Substitutions in a nanobody designed against chemotaxis protein CheY

The target was chemotaxis protein CheY from Pseudomonadota.

Target sequence: MSAGPHCSMLLVEDDPVDLDLILRALAPHIESDGIGIARDGEQVLAWVEHWEHGTHPPPQLILLDLKLPGIGGLEVLRRLRGSEPGRLIPVVVLTSSDEPRDIQAAYDLGANSYIVKPINYERFLEGLHQINRYWCRTNRPPS

Starting nanobody, with each chain numbered sequentially: EVQLVESGGGVVQPGGSLRLSCVASRIKSKLLDMAWYRQTPGNQRDWLATISSGGPAIYADSVKGRFTVSRDNAKNTVYLQMNSLRPEDTALYYCRDEYKGYWGQGTLVTVSS

Folding the sequences together gives this model.
Amino acid sequence: MSAGPHCSMLLVEDDPVDLDLILRALAPHIESDGIGIARDGEQVLAWVEHWEHGTHPPPQLILLDLKLPGIGGLEVLRRLRGSEPGRLIPVVVLTSSDEPRDIQAAYDLGANSYIVKPINYERFLEGLHQINRYWCRTNRPPS
Amino acid sequence: EVQLVESGGGVVQPGGSLRLSCVASRIKSKLLDMAWYRQTPGNQRDWLATISSGGPAIYADSVKGRFTVSRDNAKNTVYLQMNSLRPEDTALYYCRDEYKGYWGQGTLVTVSS
Repeated sequence: MSAGPHCSMLLVEDDPVDLDLILRALAPHIESDGIGIARDGEQVLAWVEHWEHGTHPPPQLILLDLKLPGIGGLEVLRRLRGSEPGRLIPVVVLTSSDEPRDIQAAYDLGANSYIVKPINYERFLEGLHQINRYWCRTNRPPS
Repeated sequence: EVQLVESGGGVVQPGGSLRLSCVASRIKSKLLDMAWYRQTPGNQRDWLATISSGGPAIYADSVKGRFTVSRDNAKNTVYLQMNSLRPEDTALYYCRDEYKGYWGQGTLVTVSS
């Protein structure tokens, strides 16, 4: 059964195992040219600058792991929301942290959703399909 | 597993240009984002640029405006055009498959007068 139409995404994730799982879950549903990858905050900020200069549209969705090298995912989120193109893009935090303070901080900084990565592989894949179905097919993003 | 082979390195004078190539072979999965890094002895590999499969590219501040990454998906090849080269650009240059994390063997660029 088809998961529906594709959307464009930025995957912010440093762990190659998790990247592989995310891409395997989403690949049947997303064109390869609709997926960007950023492995740390420097790369995220470089994507933001690219969007600000207007040669390509920003992604319809950002999947953000808080556990990133360098400035960390919460600081990435703060800087995203301080930028014009990142102000309105849906950000779904997808991270191993279930700490209440991380959850609260993410929402305070403007995350749209916070998902703790399931340990179970099949539930992880199911969760990724749900993210795609809602944020890419159901959600109406701002223009 | 993907095998990445860089080429095009060499010796060039300051202000000169070089074009590096990275050819991917043994591709069992789709090539997504591809990146260029460089390394000097005793240091970590520094990220330079990433290009998506669709063509949009991002750059580190240290090379923005001087380096341009491009790709030819039909040839599974990624290029790095390096202009206005400086002595501090001397390094071993690597391409990387950002999806699977595979590295090439590197190609040496030396900028000296």

All structures and outcomes were computed rather than measured, and real binding may differ.

1. Swapping in aspartate in place of binder Tyr59 (CDR2) and lysine in place of Arg96 (CDR3) left a weaker predicted binder. Tyr59 had only grazed target Ala46, and Arg96 had lain near the like-charged target Arg39. Lysine retained that positive charge, but the variant could not be placed reliably on CheY, so the cause was unclear. The starting design remained the running best.

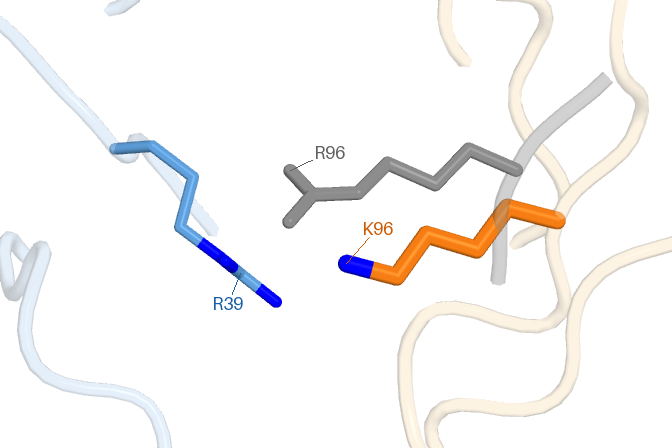
Lysine (orange) in place of binder Arg96 (gray), with target Arg39 (blue). Only one of the repeated predictions is pictured each time, with dashes for its possible hydrogen bonds; the discussion ignores those that don't recur across predictions.

2. With proline in place of binder Ile58 (CDR2) and glutamine in place of Tyr99 (CDR3), predicted affinity slipped. Ile58 had rested against Gln43, Ala46, Trp47 and His50 of a target helix, while Tyr99 had contacted target Leu23 and hydrogen-bonded to Asp20. Both substitutions may have reduced nonpolar contact, although no dependable complex emerged. Neither was kept.

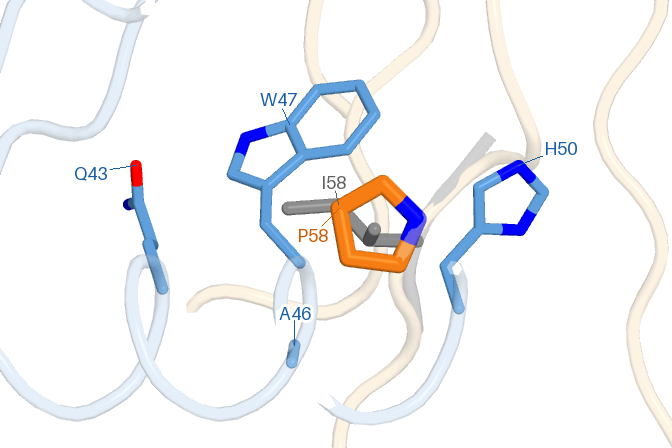
Proline in place of binder Ile58, overlaid on the earlier pose, with target Gln43, Ala46, Trp47 and His50.

3. When leucine in place of Lys30 (CDR1) and asparagine in place of Lys100 (CDR3) were introduced into the running best, modelled binding was weakened. Lys30 had scarcely reached target Ser32, whereas Lys100 had formed a salt bridge with target Asp20. Losing that charge pair was a plausible cost, but the new pose was uncertain. Both lysines stayed.

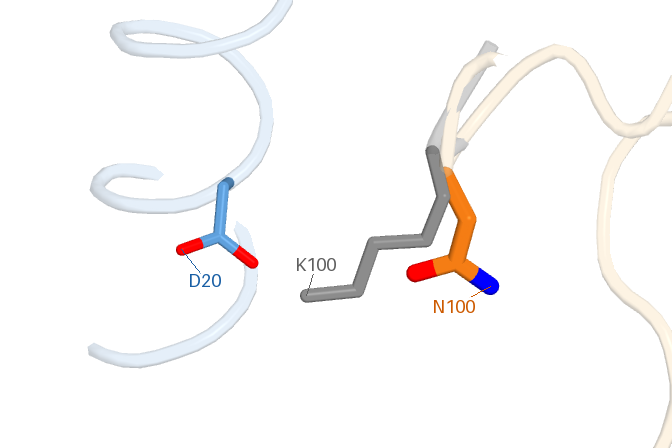
Asparagine in place of binder Lys100, overlaid on the earlier pose, with target Asp20.

4. Asparagine in place of binder Thr50 and phenylalanine in place of Ile58, both in CDR2, were computed to be negative for binding. Thr50 had only brushed target Gln43. An aromatic ring may have fitted the target helix less well than isoleucine, though there was no reliable pose to confirm this. The variant was discarded.

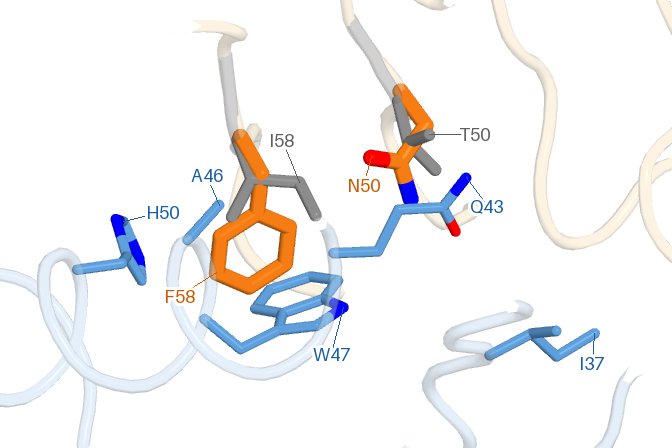
Asparagine and phenylalanine in place of binder Thr50 and Ile58, overlaid on the earlier pose, with target Ile37, Gln43 and Trp47.

5. Swapping in tyrosine in place of binder Ile58 and proline in place of Tyr99 gave a weaker predicted binder. Proline lacked the ring and hydroxyl with which Tyr99 could engage target Leu23 and Asp20, and may also have constrained CDR3. The new contacts were unresolved, and neither substitution was retained.

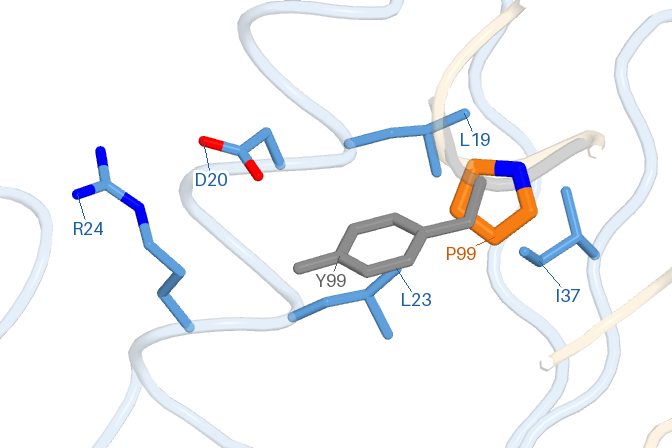
Proline in place of binder Tyr99, overlaid on the earlier pose, with target Asp20 and Leu23.

6. With lysine in place of binder Ile58 and valine in place of Glu98 (CDR3), expected affinity fell. Glu98 had met target Arg39 through packing, a backbone hydrogen bond and a salt bridge. Valine could not supply the charge, while lysine put one where isoleucine had met target Ala46 and Trp47. Either might have hurt, but the pose was undetermined. The variant was dropped.

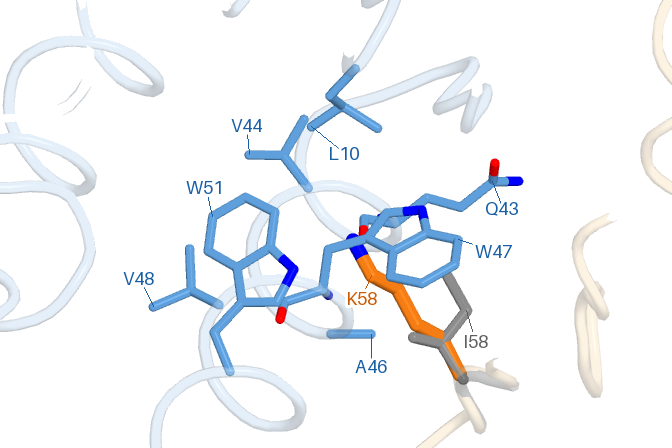
Lysine in place of binder Ile58, overlaid on the earlier pose, with target Gln43, Ala46 and Trp47.

7. When threonine in place of Ser52 and glutamine in place of Gly54 were introduced into the binder's CDR2, predicted binding was weakened. Ser52 had made no consistent contact, and Gly54 had only skimmed target Asp33. With no trustworthy pose for the variant, the contacts did not explain the loss. The running best was unchanged.

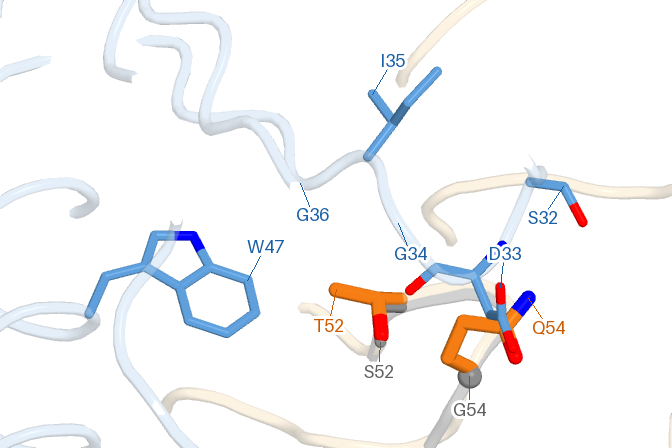
Threonine and glutamine in place of binder Ser52 and Gly54, overlaid on the earlier pose, with target Ser32 through Gly36 and Trp47.

8. For leucine in place of binder Ile58 and tyrosine in place of Arg96, the computed outcome was negative for binding. Leucine preserved hydrophobicity at the position facing target Trp47, and tyrosine removed a like charge near target Arg39, yet no reliable complex formed. Side-chain shape may have mattered at either site. The starting design was retained.

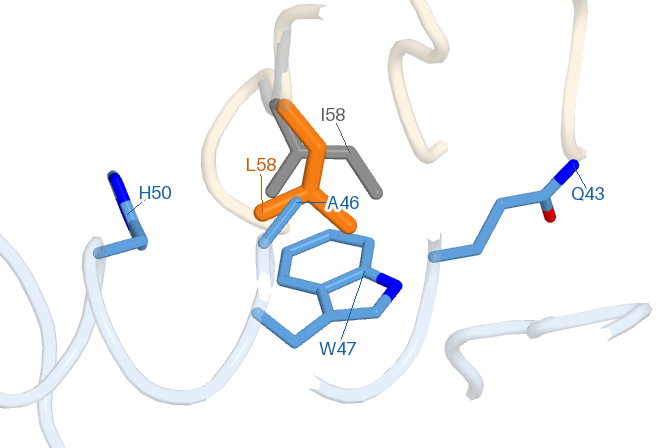
Leucine in place of binder Ile58, overlaid on the earlier pose, with target Gln43, Ala46, Trp47 and His50.

9. Swapping in phenylalanine in place of binder Pro56 (CDR2) and arginine in place of Tyr99 left a far stronger predicted binder. Phe56 kept proline's contacts with target Trp47 and His56 and added His50, consistent with a ring suiting this aromatic patch. Arg99 gave up target Asp20 but lay against Leu23 and Ile37 and hydrogen-bonded to the backbone of Ser32 and Ile35, as its long stem and several donors allowed. Binder Tyr37, in the framework, gained a hydrogen bond to target Arg39. Binder Leu32 and Ile58 lost packing with target Leu23 and Gln43, respectively, and binder Asp33 lost its hydrogen bond to the target Ile37 backbone. The two substitutions, whose effects were not separated, entered the running best.

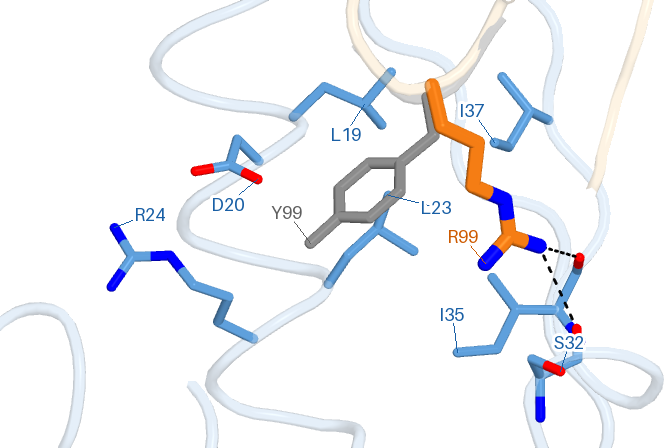
Arginine in place of binder Tyr99, with target Asp20, Leu23, Ser32, Ile35 and Ile37.

10. With arginine in place of binder Lys30 and glutamine in place of Glu98, predicted affinity climbed. Arg30 stayed peripheral, grazing target Ser32 and Asp33. Gln98 traded the salt bridge with target Arg39 for packing and a backbone hydrogen bond there, and also hydrogen-bonded to target Gln43. Binder Tyr37 switched its hydrogen bond from target Arg39 to Gln43. This polar network may have outweighed the lost charge pair. Both substitutions were carried forward.

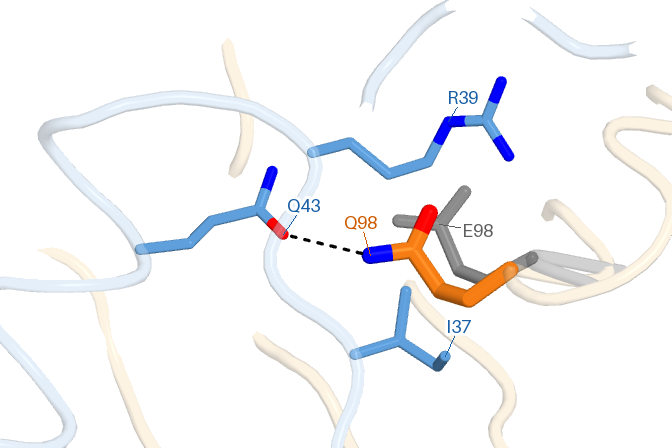
Glutamine in place of binder Glu98, with target Ile37, Arg39 and Gln43.

11. When tyrosine in place of Thr50 and lysine in place of Gly101 (CDR3) were introduced into the running best, modelled binding was greatly weakened. The original small residues had lightly touched target Gln43 and Arg39, respectively. The nanobody now sat differently, with Tyr50 against target Val17 and Leu21 and Lys101 salt-bridged to target Asp15 and Asp18. The larger side chains perhaps did not fit the earlier arrangement, and neither was kept.

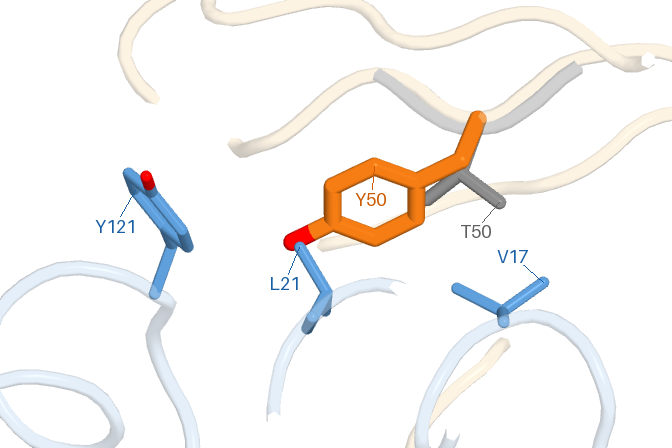
Tyrosine in place of binder Thr50, with the earlier binder overlaid on the new pose beside target Val17, Leu21 and Tyr121.

12. Aspartate in place of binder Phe56 and glutamate in place of Arg99 were computed to be strongly negative for binding. Aspartate removed the ring facing the target's aromatic patch, and glutamate could not donate arginine's hydrogen bonds to the target backbone. Both were plausible causes, although the pose was unresolved. Variant 10 remained the running best.

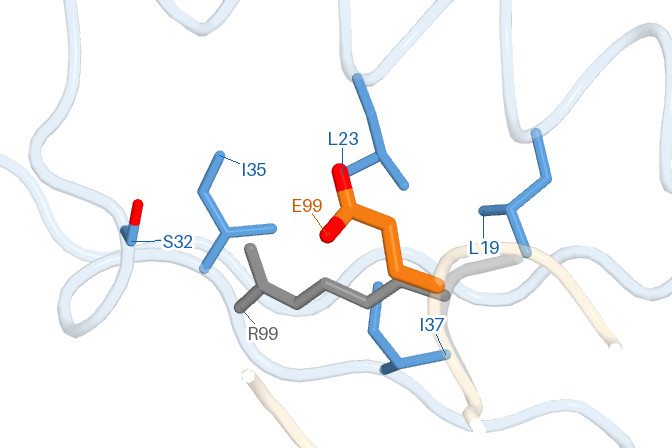
Glutamate in place of binder Arg99, overlaid on the earlier pose, with target Leu23, Ser32, Ile35 and Ile37.

13. Swapping in asparagine in place of binder Phe56 and lysine in place of Arg99 left a far weaker predicted binder, with no dependable placement. Keeping a positive charge at position 99 was therefore not enough. The ring against target Trp47, the guanidinium group reaching the target backbone, or both appeared to matter. The variant was set aside.

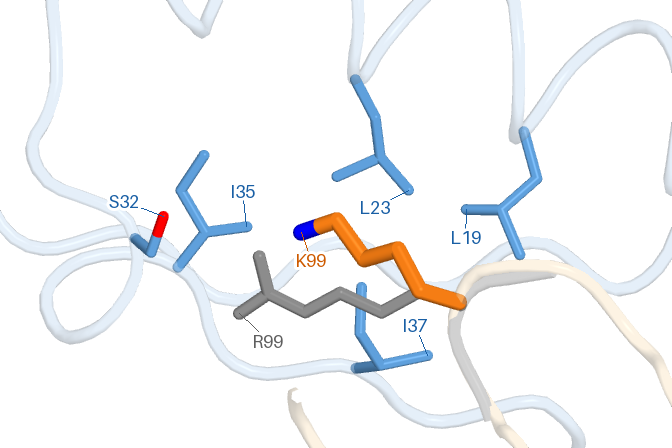
Lysine in place of binder Arg99, overlaid on the earlier pose, with target Leu23, Ser32, Ile35 and Ile37.

14. With lysine in place of binder Arg96 and histidine in place of Arg99, expected affinity dropped sharply. Lys96 stayed near the like charge of target Arg39 but lost the packing there. The shorter His99 contacted target Leu19, Asp20 and Leu23 without arginine's bonds to the target backbone. Binder Asp33 regained its bond to target Ile37, while binder Ser53 lost a hydrogen bond to target Asp33. Phe56 evidently could not compensate for replacing both arginines, and they were retained.

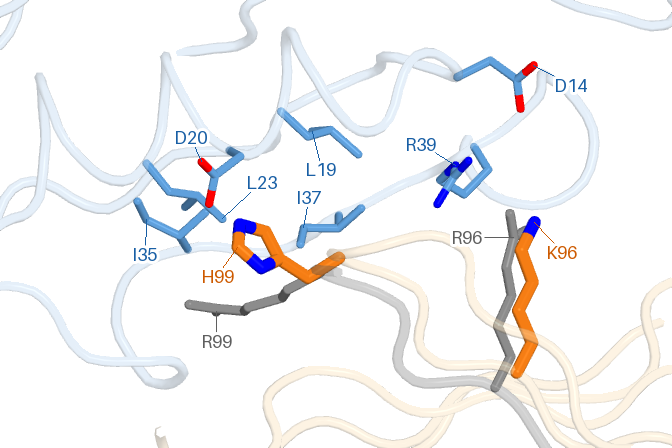
Lysine and histidine in place of binder Arg96 and Arg99, with target Leu19, Asp20, Leu23 and Arg39.

15. When lysine in place of Arg30 and alanine in place of Arg96 were introduced into the running best, predicted binding was left essentially unchanged. Neither new residue contacted CheY consistently. Arg30 had been marginal, and at position 96 relief of repulsion from target Arg39 may have balanced the lost packing. This hinted that losing Arg99 had been the greater cost in variant 14. Variant 10 was retained.

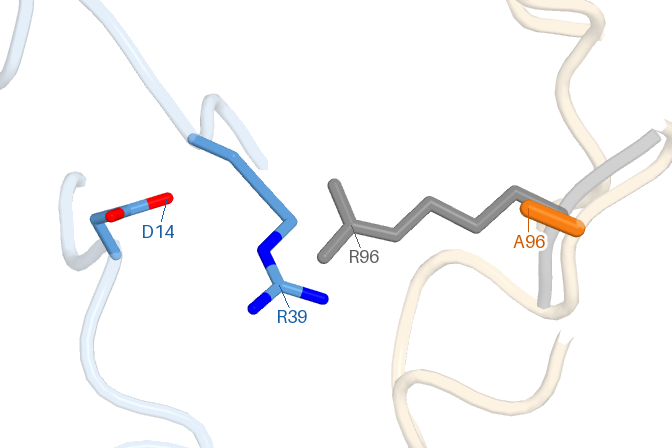
Alanine in place of binder Arg96, with target Asp14 and Arg39.

16. For phenylalanine in place of binder Asp33 (CDR1) and glutamate in place of Gln98, the computed outcome was positive for binding. Aspartate had hardly touched target Ile35 and Ile37, whereas Phe33 packed against both and against Leu23. Glu98 lost glutamine's contacts with target Arg39 and Gln43 and settled against target Ile37, as did binder Thr50. Binder Tyr37 returned from target Gln43 to Arg39, and binder Arg99 gained contact with target Asp20. Binder Ser53 and Ile58 lost their contacts with target Asp33 and His50, respectively. Covering the nonpolar patch plausibly outweighed these losses, although Phe33 was not tested alone. Both substitutions were kept.

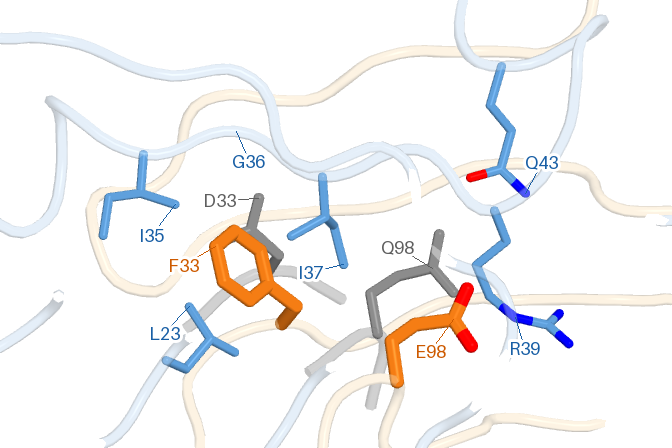
Phenylalanine and glutamate in place of binder Asp33 and Gln98, with target Leu23, Ile35, Ile37, Arg39 and Gln43.

Variant 16 was the best overall and was predicted to bind far better than the starting design. It differed by Arg30, Phe33, Phe56 and Arg99, position 98 having reverted to glutamate.

Final sequence: EVQLVESGGGVVQPGGSLRLSCVASRIKSRLLFMAWYRQTPGNQRDWLATISSGGFAIYADSVKGRFTVSRDNAKNTVYLQMNSLRPEDTALYYCRDERKGYWGQGTLVTVSS

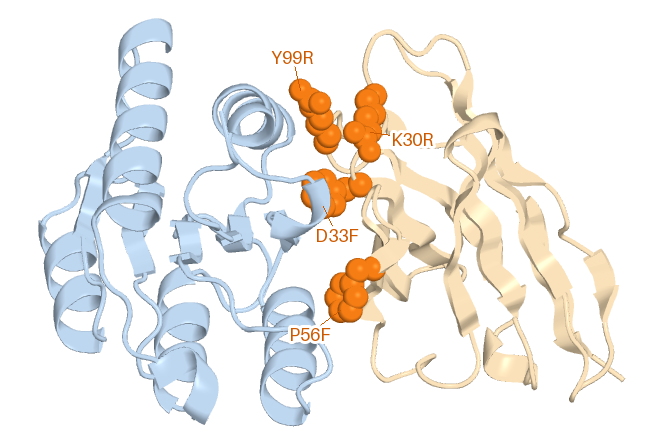
The final complex, with CheY pale blue, the nanobody pale orange and side chains differing from the start as orange spheres.

The predictions favored a binder with aromatic side chains on two patches: Phe33 against target Leu23, Ile35 and Ile37, and Phe56 against target Trp47, His50 and His56. They also favored arginine at binder position 99, which in the final model lay against target Leu23 and joined binder Lys100 in salt-bridging target Asp20. Binder Ile58 and framework Trp47 covered the helix around target Ala46, while binder Tyr37 hydrogen-bonded to target Arg39 and binder Lys64 paired with target Glu49. Binder positions 30 and 96 seemed less demanding, and both glutamine and glutamate at 98 appeared in improved designs. The predictions disfavored variants with small polar residues at 56, replacements for Ile58, Arg99 or Lys100, or added bulk at 50 and 101. Because every substitution was made in a pair, these preferences remained inferences.